The starting design is a nanobody that sits against the strands of a bacterial NTF2 fold immunity protein domain-containing protein, touching it mainly through the CDR2 and CDR3 loops.

Target sequence: MSHTNLAKETLLQFMQAMYTWERKATRSLRNKPYKEMLKDELATIFDQFCTSKKTLRAREESLSVRFPFDYKLETHPIVDEEHDGNQAYFYIKENRSGIETLYRFQMVFQKGKWWIDKKEWLDDGKWINSSL

Starting nanobody: EVQLLESGGGEVQPGGSLRLSCAASGFTLSSRYMSWYRQAPGKQREWVSTILLSGYPVYAESVKGRFTISRDNAKNTLYLQMSSLRAEDTAVYYCATADSMSSDLLEESMEYWGQGTLVTVKP

Backbone model:
């Protein structure tokens, strides 16, 4: 498996894990005992896939979920990608009720592993930072 | 040496159509993100559209549904098809690109610019 394929697979695995968490969270957030379990599970996902930037991981505190879900693979295709040494970018299209948003995920290779380091969305020619 | 040469500007009535071209030399057009910008008199230059490496297009909100960016790799040429033109579309249109992909959509990150082509939408 190529170095570039490993970065893409890491991102796709993250998205699948987040989608599973989102479905669980939407059913369970009204129940206080499950809130701590959901927080722990999200932190585990971020520890596995992401660098330690607090702004990147802000969702650990908010535990927010919206509809449609943010990480359903069938509705969030990769439409472009770029690889430059130990960095990779993946461009993901989202269509939410007819409104298209282009996201960009920056991946970095560190200590033998690919990590998600940044998520951005395109606003009128400018990349705006987003949390995962 | 990188060069970008725009053409196709002119005068058009409201609701009309126009196609702009940007001939690229000194690099393979499909190896970079290519952009269109415009500058109306007395205004700051603004982003219009970008075509990504795969050919995926992105647009400023003000032109979505009316403008189409495309390229012809055999001719090494970028296009902007403009339709349903309005008075506020009057501007000098520029094509641009940068060497760095991480900064390719910000105006201050563009390293190479064409000379511009004037589009005038008559009142």
């Amino acid at each position: 498996m190529s170095h570039t394929n490993l970065a893409k697979e890491t991102l796709l695995q993250f998205m699948q894990a987040m989608y599973t968490w989102e479905r669980k969270a939407t059913r369970s957030l009204r129940n206080k005992p499950y809130k701590e379990m959901l927080k722990d599970e999200l932190a585990t996902i971020f520890d596995q896939f992401c660098t330690s930037k607090k702004t990147l991981r802000a969702r650990e505190e908010s535990l927010s979920v919206r509809f449609p879900f943010d990480y359903k693979l069938e509705t969030h295709p990769i439409v472009d990608e770029e690889h430059d040494g130990n960095q990779a970018y993946f461009y993901i299209k989202e269509n939410r009720s007819g409104i298209e948003t282009l996201y960009r995920f920056q991946m970095v290779f560190q200590k033998g592993k690919w990590w998600i380091d940044k998520k951005e969305w395109l606003d009128d020619g400018k990349w705006i930072n987003s949390s995962l | 040496e990188v060069q970008l040469l725009e053409s196709g500007g002119g005068e058009v009535q409201p609701g009309g159509s126009l196609r702009l071209s940007c001939a690229a030399s000194g690099f393979t057009l499909s190896s970079r993100y290519m952009s269109w910008y415009r500058q109306a008199p007395g205004k700051q230059r603004e982003w219009v559209s970008t075509i990504l490496l795969s050919g995926y297009p992105v647009y400023a909100e003000s032109v979505k549904g009316r403008f189409t960016i495309s390229r012809d790799n055999a001719k090494n040429t970028l296009y902007l098809q403009m339709s349903s033109l309005r008075a506020e579309d009057t501007a000098v249109y520029y094509c641009a690109t940068a060497d760095s992909m991480s900064s390719d959509l910000l105006e201050e990150s563009m390293e190479y610019w064409g000379q511009g082509t004037l589009v005038t939408v008559k009142p």

Numbering runs sequentially along each chain, and residues belong to the binder unless marked as the target's. Tyr33 of CDR1 and Leu52 of CDR2 meet target Tyr91, while Leu53 and Ser54 hydrogen-bond to target Asp80. Tyr56 lies against target Val79 and Lys93. In CDR3, Met101 touches target Glu82, and Leu105 rests on target Leu122 and Gly125.

Every structure and outcome here, however believable, is computed rather than measured. Each round alters the template, meaning the best design so far.

Problem: What does Leu52→Asn in CDR2 do to the starting design?

Solution: It is predicted to be harmful, so the template stays. Leu52 rests against target Asp80 and Tyr91, whereas the variant cannot be placed reliably. A polar amide is probably a poorer partner than leucine for that aromatic ring.

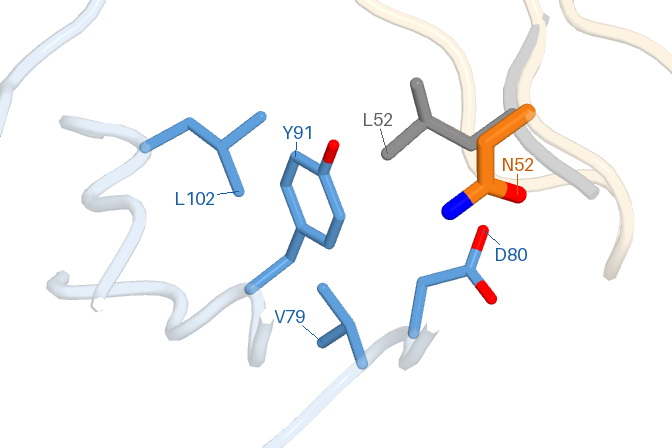
Leu52→Asn overlaid on the template's pose, with the old side chain gray, the new one orange, and target Val79, Asp80, Tyr91 and Leu102 blue. Each close-up shows one of several predicted models, with close polar atoms joined by dashes; the text follows the consensus of the predictions, so the two can differ.

Problem: How does Tyr33→Met in CDR1 fare?

Solution: It is superior by the score and becomes the template. Tyrosine hydrogen-bonds to target Tyr91; methionine gives up that bond but still touches the ring and also reaches target Glu82. A slimmer, flexible side chain may fit this spot well enough to outweigh the lost bond.

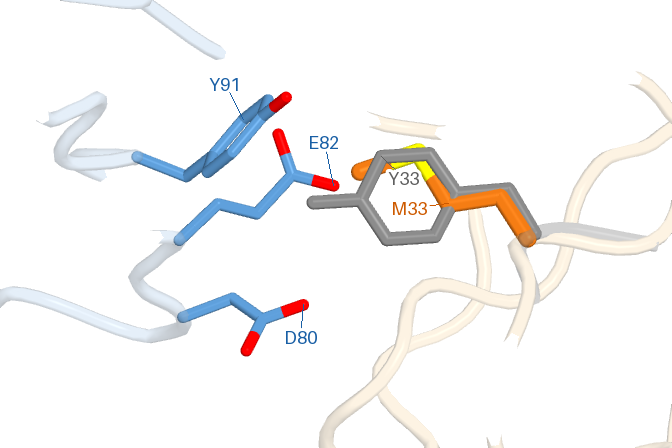
Tyr33→Met beside target Asp80, Glu82 and Tyr91.

Problem: What follows from Tyr56→Arg in CDR2?

Solution: A large predicted loss follows, and the change is dropped. The tyrosine lies on target Val79 and Lys93, but with arginine no dependable pose emerges. Losing the ring and bringing a positive charge near lysine could both contribute.

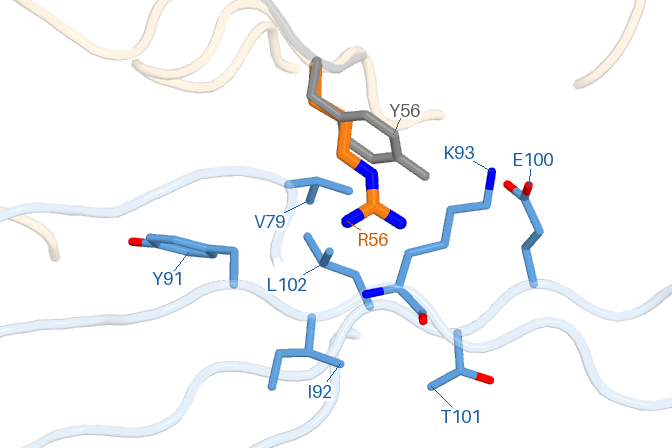
Tyr56→Arg overlaid on the template's pose, near target Val79, Lys93, Glu100 and Leu102.

Problem: And what of the uncharged change Tyr56→Asn?

Solution: This too is far inferior by the score, and Tyr56 stays. The binder again has no clear placement, so charge alone cannot explain both results. Asparagine probably lacks the reach and flat surface to cover target Val79 and Lys93.

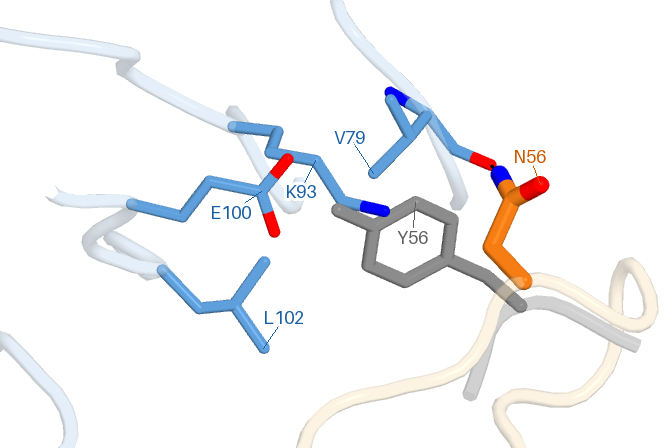
Tyr56→Asn with target Val79, Lys93, Glu100 and Leu102.

Problem: What happens when Tyr56→Arg comes with Met101→Arg and Leu105→Phe in CDR3?

Solution: The set is predicted to be very harmful and is discarded. In the template, Met101 spans target Glu82, Asp84, Gln87 and Tyr89, and Leu105 meets target Leu122 and Gly125; the variant's pose is too uncertain to read. Arg56 could account for the loss by itself, leaving little to infer about its companions.

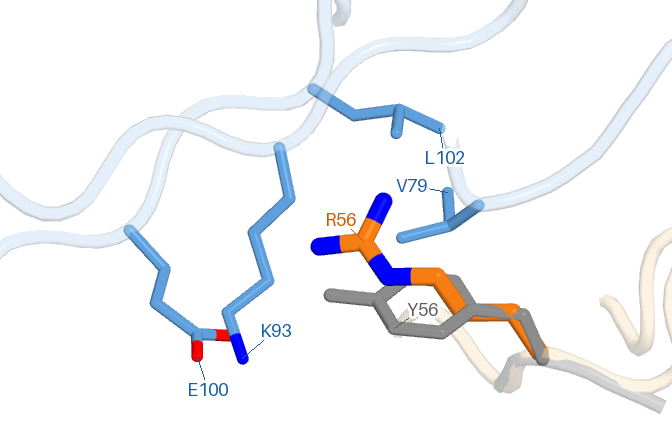
Tyr56→Arg overlaid on the template's pose, among target Val79, Lys93, Glu100 and Leu102.

Problem: How do Leu53→Arg and Ser54→Asp in CDR2 combine with Met101→Phe?

Solution: Together they are predicted to be harmless but no help, and the template stands. Arg53 forms salt bridges with target Asp80 and Glu82. However, Asp54 loses serine's hydrogen bonds and sets a negative charge beside target Asp80, while Phe101 keeps only target Glu82 of methionine's partners. Favorable and unfavorable effects may cancel.

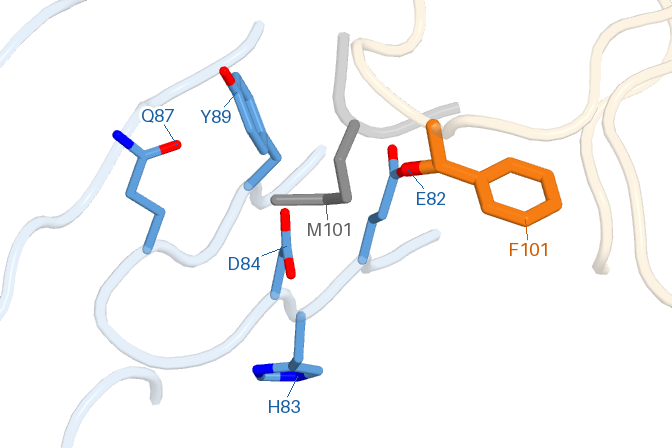
Met101→Phe near target Glu82, His83, Asp84, Gln87 and Tyr89.

Problem: What comes of pairing Met33→Leu with Ser54→Arg?

Solution: The pair brings a large predicted gain, and both changes enter the template. Leu33 leaves target Tyr91 and only grazes target Glu82. Arg54 loses serine's bond to the backbone of target Val79 but stays against target Asp80, which now bonds to the backbones of binder Gly55 and Tyr56 in place of Leu53. The resettled loop, or a positive charge near an acidic patch, may help, but neither change can be credited alone.

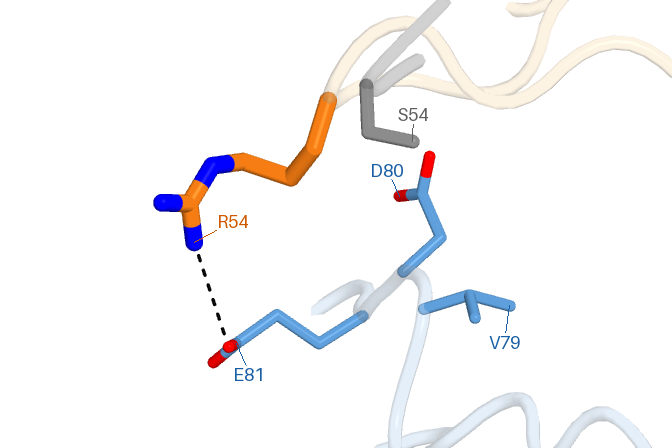
Ser54→Arg beside target Val79, Asp80 and Glu81.

Problem: Next door in CDR2, what is the effect of Gly55→Asn?

Solution: It is inferior by the score, so glycine remains. The backbone bond from Gly55 to target Asp80 dwindles to a faint touch, and new contacts elsewhere, with target Glu81 and Glu82, do not make up for it. Glycine may allow a backbone shape that a side chain disturbs.

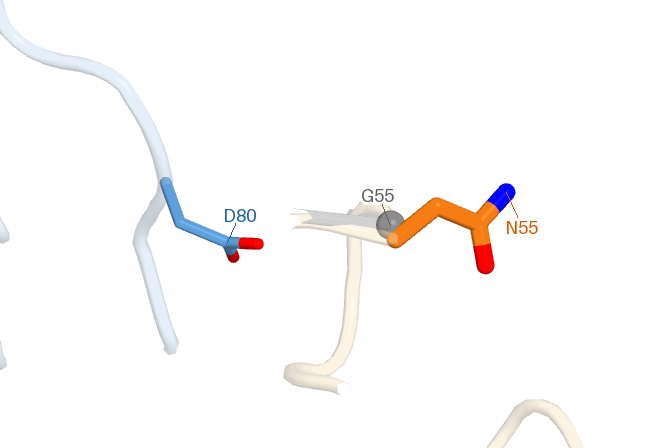
Gly55→Asn next to target Asp80.

Problem: How does the design respond to Tyr56→Ser together with Glu107→Asp in CDR3?

Solution: The predicted loss is large, and neither change is kept. Tyr56 touches target Val79, Asp80 and Leu102 in this template, while Glu107 has no lasting partner. The variant finds no convincing pose, and removal of the ring is the likelier cause.

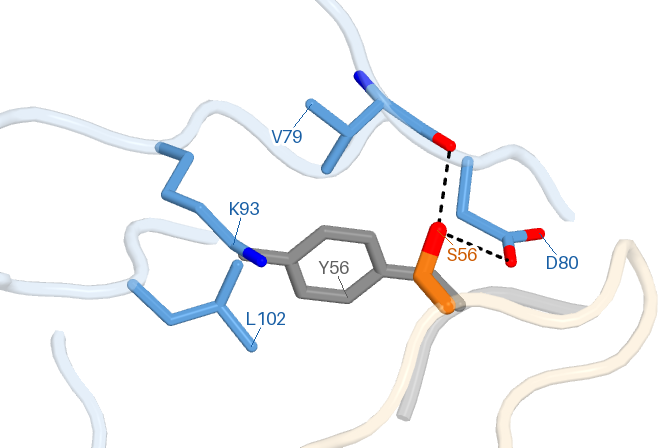
Tyr56→Ser with target Val79, Asp80, Lys93 and Leu102.

Problem: Where do Tyr56→Phe and the CDR3 changes Ser100→Asp and Met101→Ile lead?

Solution: The variant is far inferior by the score and is set aside. Phe56 preserves tyrosine's contacts, but Asp100 loses touch with target Glu82, perhaps through charge repulsion. Ile101 gains a backbone bond to target Arg104 while giving up one to target Glu82, along with contact to target Asp84, Gln87 and Ala88. These shifts point toward CDR3 without isolating a cause.

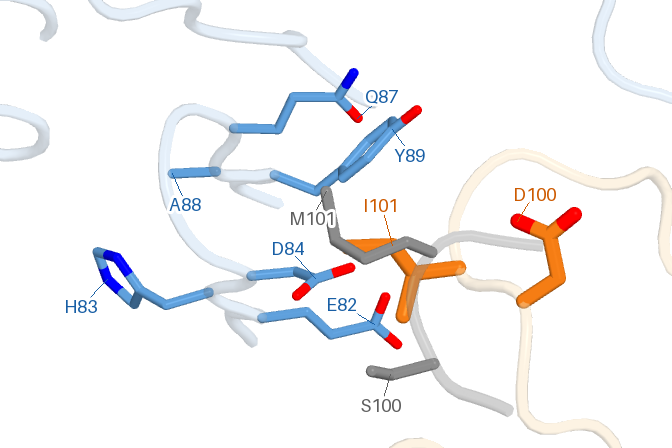
Met101→Ile and Ser100→Asp near target Glu82, Asp84, Gln87, Ala88 and Tyr89.

Problem: What does Met101→Leu do on its own?

Solution: It is predicted to be harmful, and methionine stays. Leucine still meets target Glu82, Asp84 and Tyr89, but misses target Gln87 and Ala88 and loses the backbone bond to target Glu82. Both side chains are nonpolar, so methionine's longer, unbranched shape seems to matter.

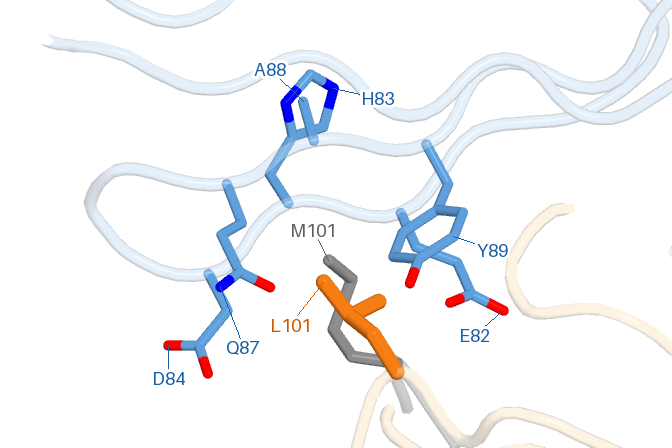
Met101→Leu among target Glu82, Asp84, Gln87, Ala88 and Tyr89.

Problem: What results from Arg54→Ser with the CDR3 changes Ser103→Gly and Leu105→Phe?

Solution: The result is a predicted gain, and all three join the template. Ser54 hydrogen-bonds to target Asp80 and the backbone of target Val79. CDR2 returns to its earlier backbone bonds, and Tyr56 bonds to target Glu100.

In CDR3, the backbone bond at position 103 moves from target Arg104 to target Trp127. Phe105 keeps leucine's contacts and also reaches that tryptophan. Aromatic packing and a more pliable loop plausibly help, though their shares cannot be separated.

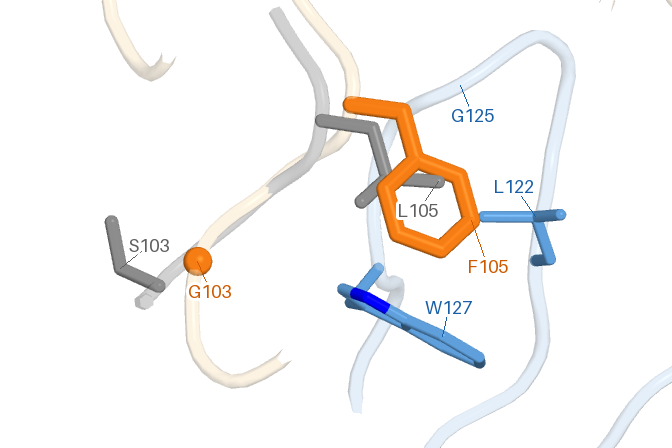
Leu105→Phe and Ser103→Gly with target Leu122, Gly125 and Trp127.

Problem: Within CDR3, how do Asp99→Asn, Ser102→Tyr and Asp104→Tyr fare?

Solution: They are predicted to be very harmful, and the template is unchanged. Asp99 only brushes target Glu82, but the Ser102 backbone bonds to target Glu82 and Arg104, and Asp104 touches target Lys126 and bonds to the backbone of target Trp127. The variant has no trustworthy placement, possibly because two bulky rings crowd a closely fitted loop.

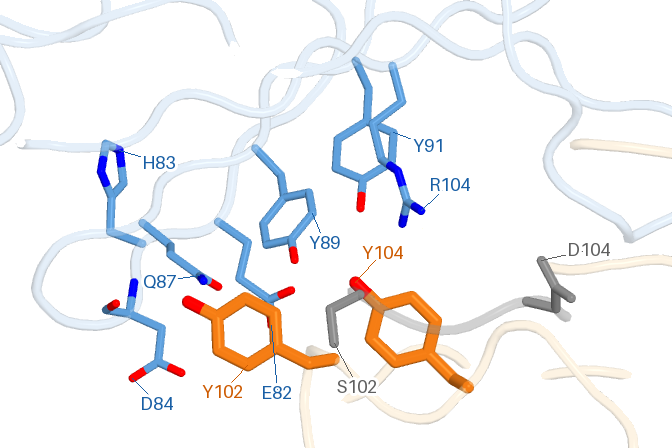
Ser102→Tyr and Asp104→Tyr overlaid on the template's pose, near target Glu82, Tyr89, Tyr91 and Arg104.

Problem: What is the combined effect of Tyr56→Phe, Ser100→Ala and Met101→Phe?

Solution: It is a large predicted loss, so none carries forward. Lacking hydroxyl groups, Phe56 and Ala100 lose their hydrogen bonds to target Glu100 and Glu82, respectively. Phe101 lies toward target His83, Asp84, Gln87 and Tyr89, without the backbone bonds that Met101 makes to target Glu82, Tyr91 and Arg104. The new packing apparently cannot replace this polar network.

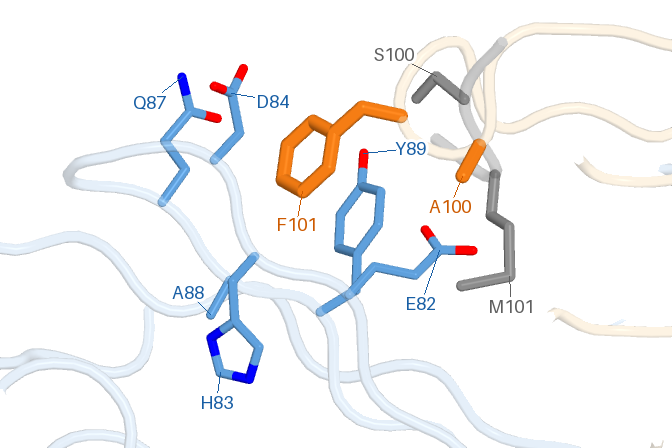
Met101→Phe and Ser100→Ala near target Glu82, His83, Asp84, Gln87 and Tyr89, with the template overlaid on the new pose.

Problem: Back in CDR2, what does Tyr59→Lys do?

Solution: It is about level by the score, and the template keeps tyrosine. Tyr59 only skims target Asp124, and lysine finds no steady partner, suggesting that this position contributes little to the interface.

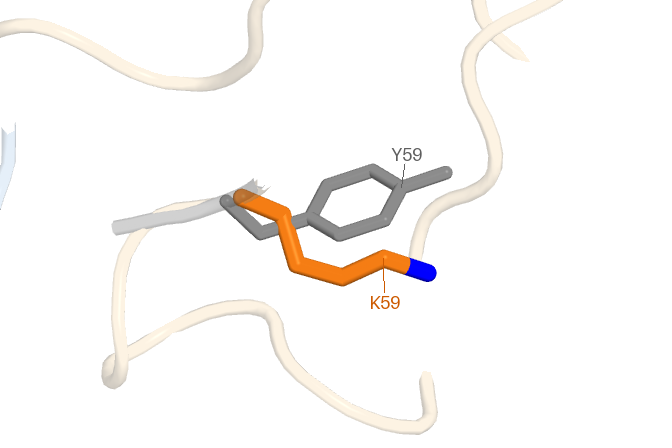
Tyr59→Lys, with no target residue close enough to draw.

Problem: How do Tyr56→Ser, its CDR2 neighbor Pro57→Thr, and Met101→Phe perform together?

Solution: They are far inferior by the score and are left behind. Pro57 has no regular target contact, but Tyr56 and Met101 both supply packing and hydrogen bonds. No reliable pose remains, which fits the disturbance of two anchors, though losing proline's stiffness could also matter.

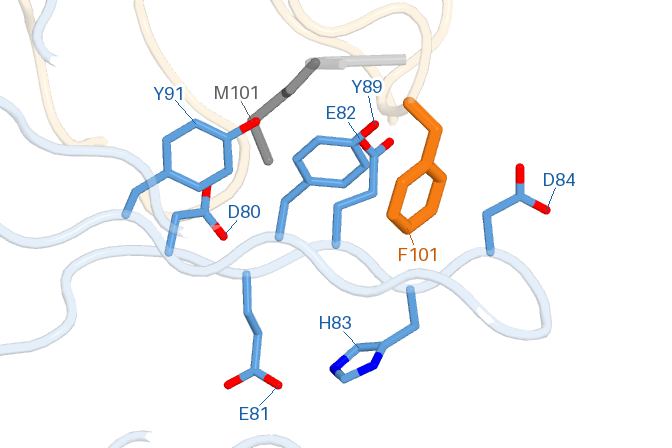
Met101→Phe overlaid on the template's pose, near target Asp80, Glu82, Tyr89 and Tyr91.

Problem: What happens with Met101→Ile alone?

Solution: It gives a predicted loss, and Met101 is retained. Isoleucine touches target Glu82 and Tyr89 and keeps the backbone bond to target Arg104. It loses methionine's packing against target Asp80 and Tyr91 and the backbone bonds to target Glu82 and Tyr91. Tyr56 also parts from target Glu100 and Leu102, so branching close to the backbone may shift the wider interface.

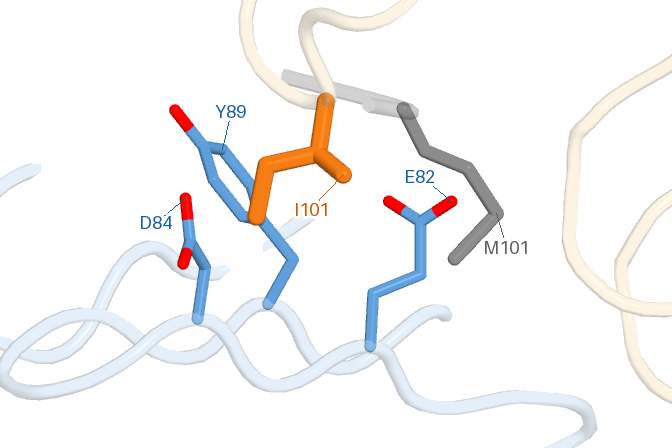
Met101→Ile near target Glu82, Asp84 and Tyr89, with the template overlaid on the new pose.

The best design of the series is the template from round twelve, which differs from the start by Tyr33→Leu, Ser103→Gly and Leu105→Phe. It is far superior to the start by the score, and its interface is predicted with confidence.

Final nanobody: EVQLLESGGGEVQPGGSLRLSCAASGFTLSSRLMSWYRQAPGKQREWVSTILLSGYPVYAESVKGRFTISRDNAKNTLYLQMSSLRAEDTAVYYCATADSMSGDFLEESMEYWGQGTLVTVKP

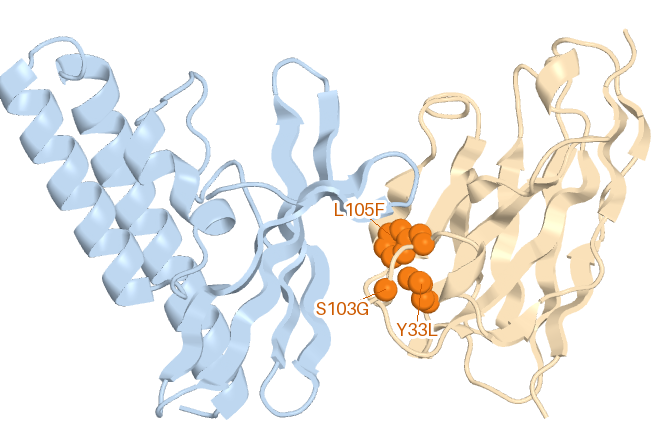
The whole final complex, with the target pale blue, the binder pale orange, and side chains that differ from the start as orange spheres.

Against this target, the predictions favor a binder anchored through both CDR2 and CDR3. In CDR2, they favor nonpolar Leu52 against target Tyr91, glycine at 55, and tyrosine at 56, its ring on target Val79, Lys93 and Leu102 and its hydroxyl toward target Glu100. Position 54 helps hold target Asp80, and both serine and arginine appear there in improved designs. At position 33 of CDR1, methionine is preferred to tyrosine, and the best design carries leucine.

In CDR3, they favor flexible, unbranched Met101, flanked by small serines that hydrogen-bond to target Glu82. Gly103, Asp104, Phe105 and Leu106 cover the target's stretch from Gly125 to Trp127, while framework Trp47 and Glu61 meet target Asp124, although none of these is tested alone.

The predictions argue most clearly against replacing Tyr56, putting asparagine at 52 or 55, or branching the side chain at 101. More tentatively, since the evidence comes from combined changes, they discourage acidic side chains beside target Asp80 and Glu82 and bulky rings at binder positions 102 and 104.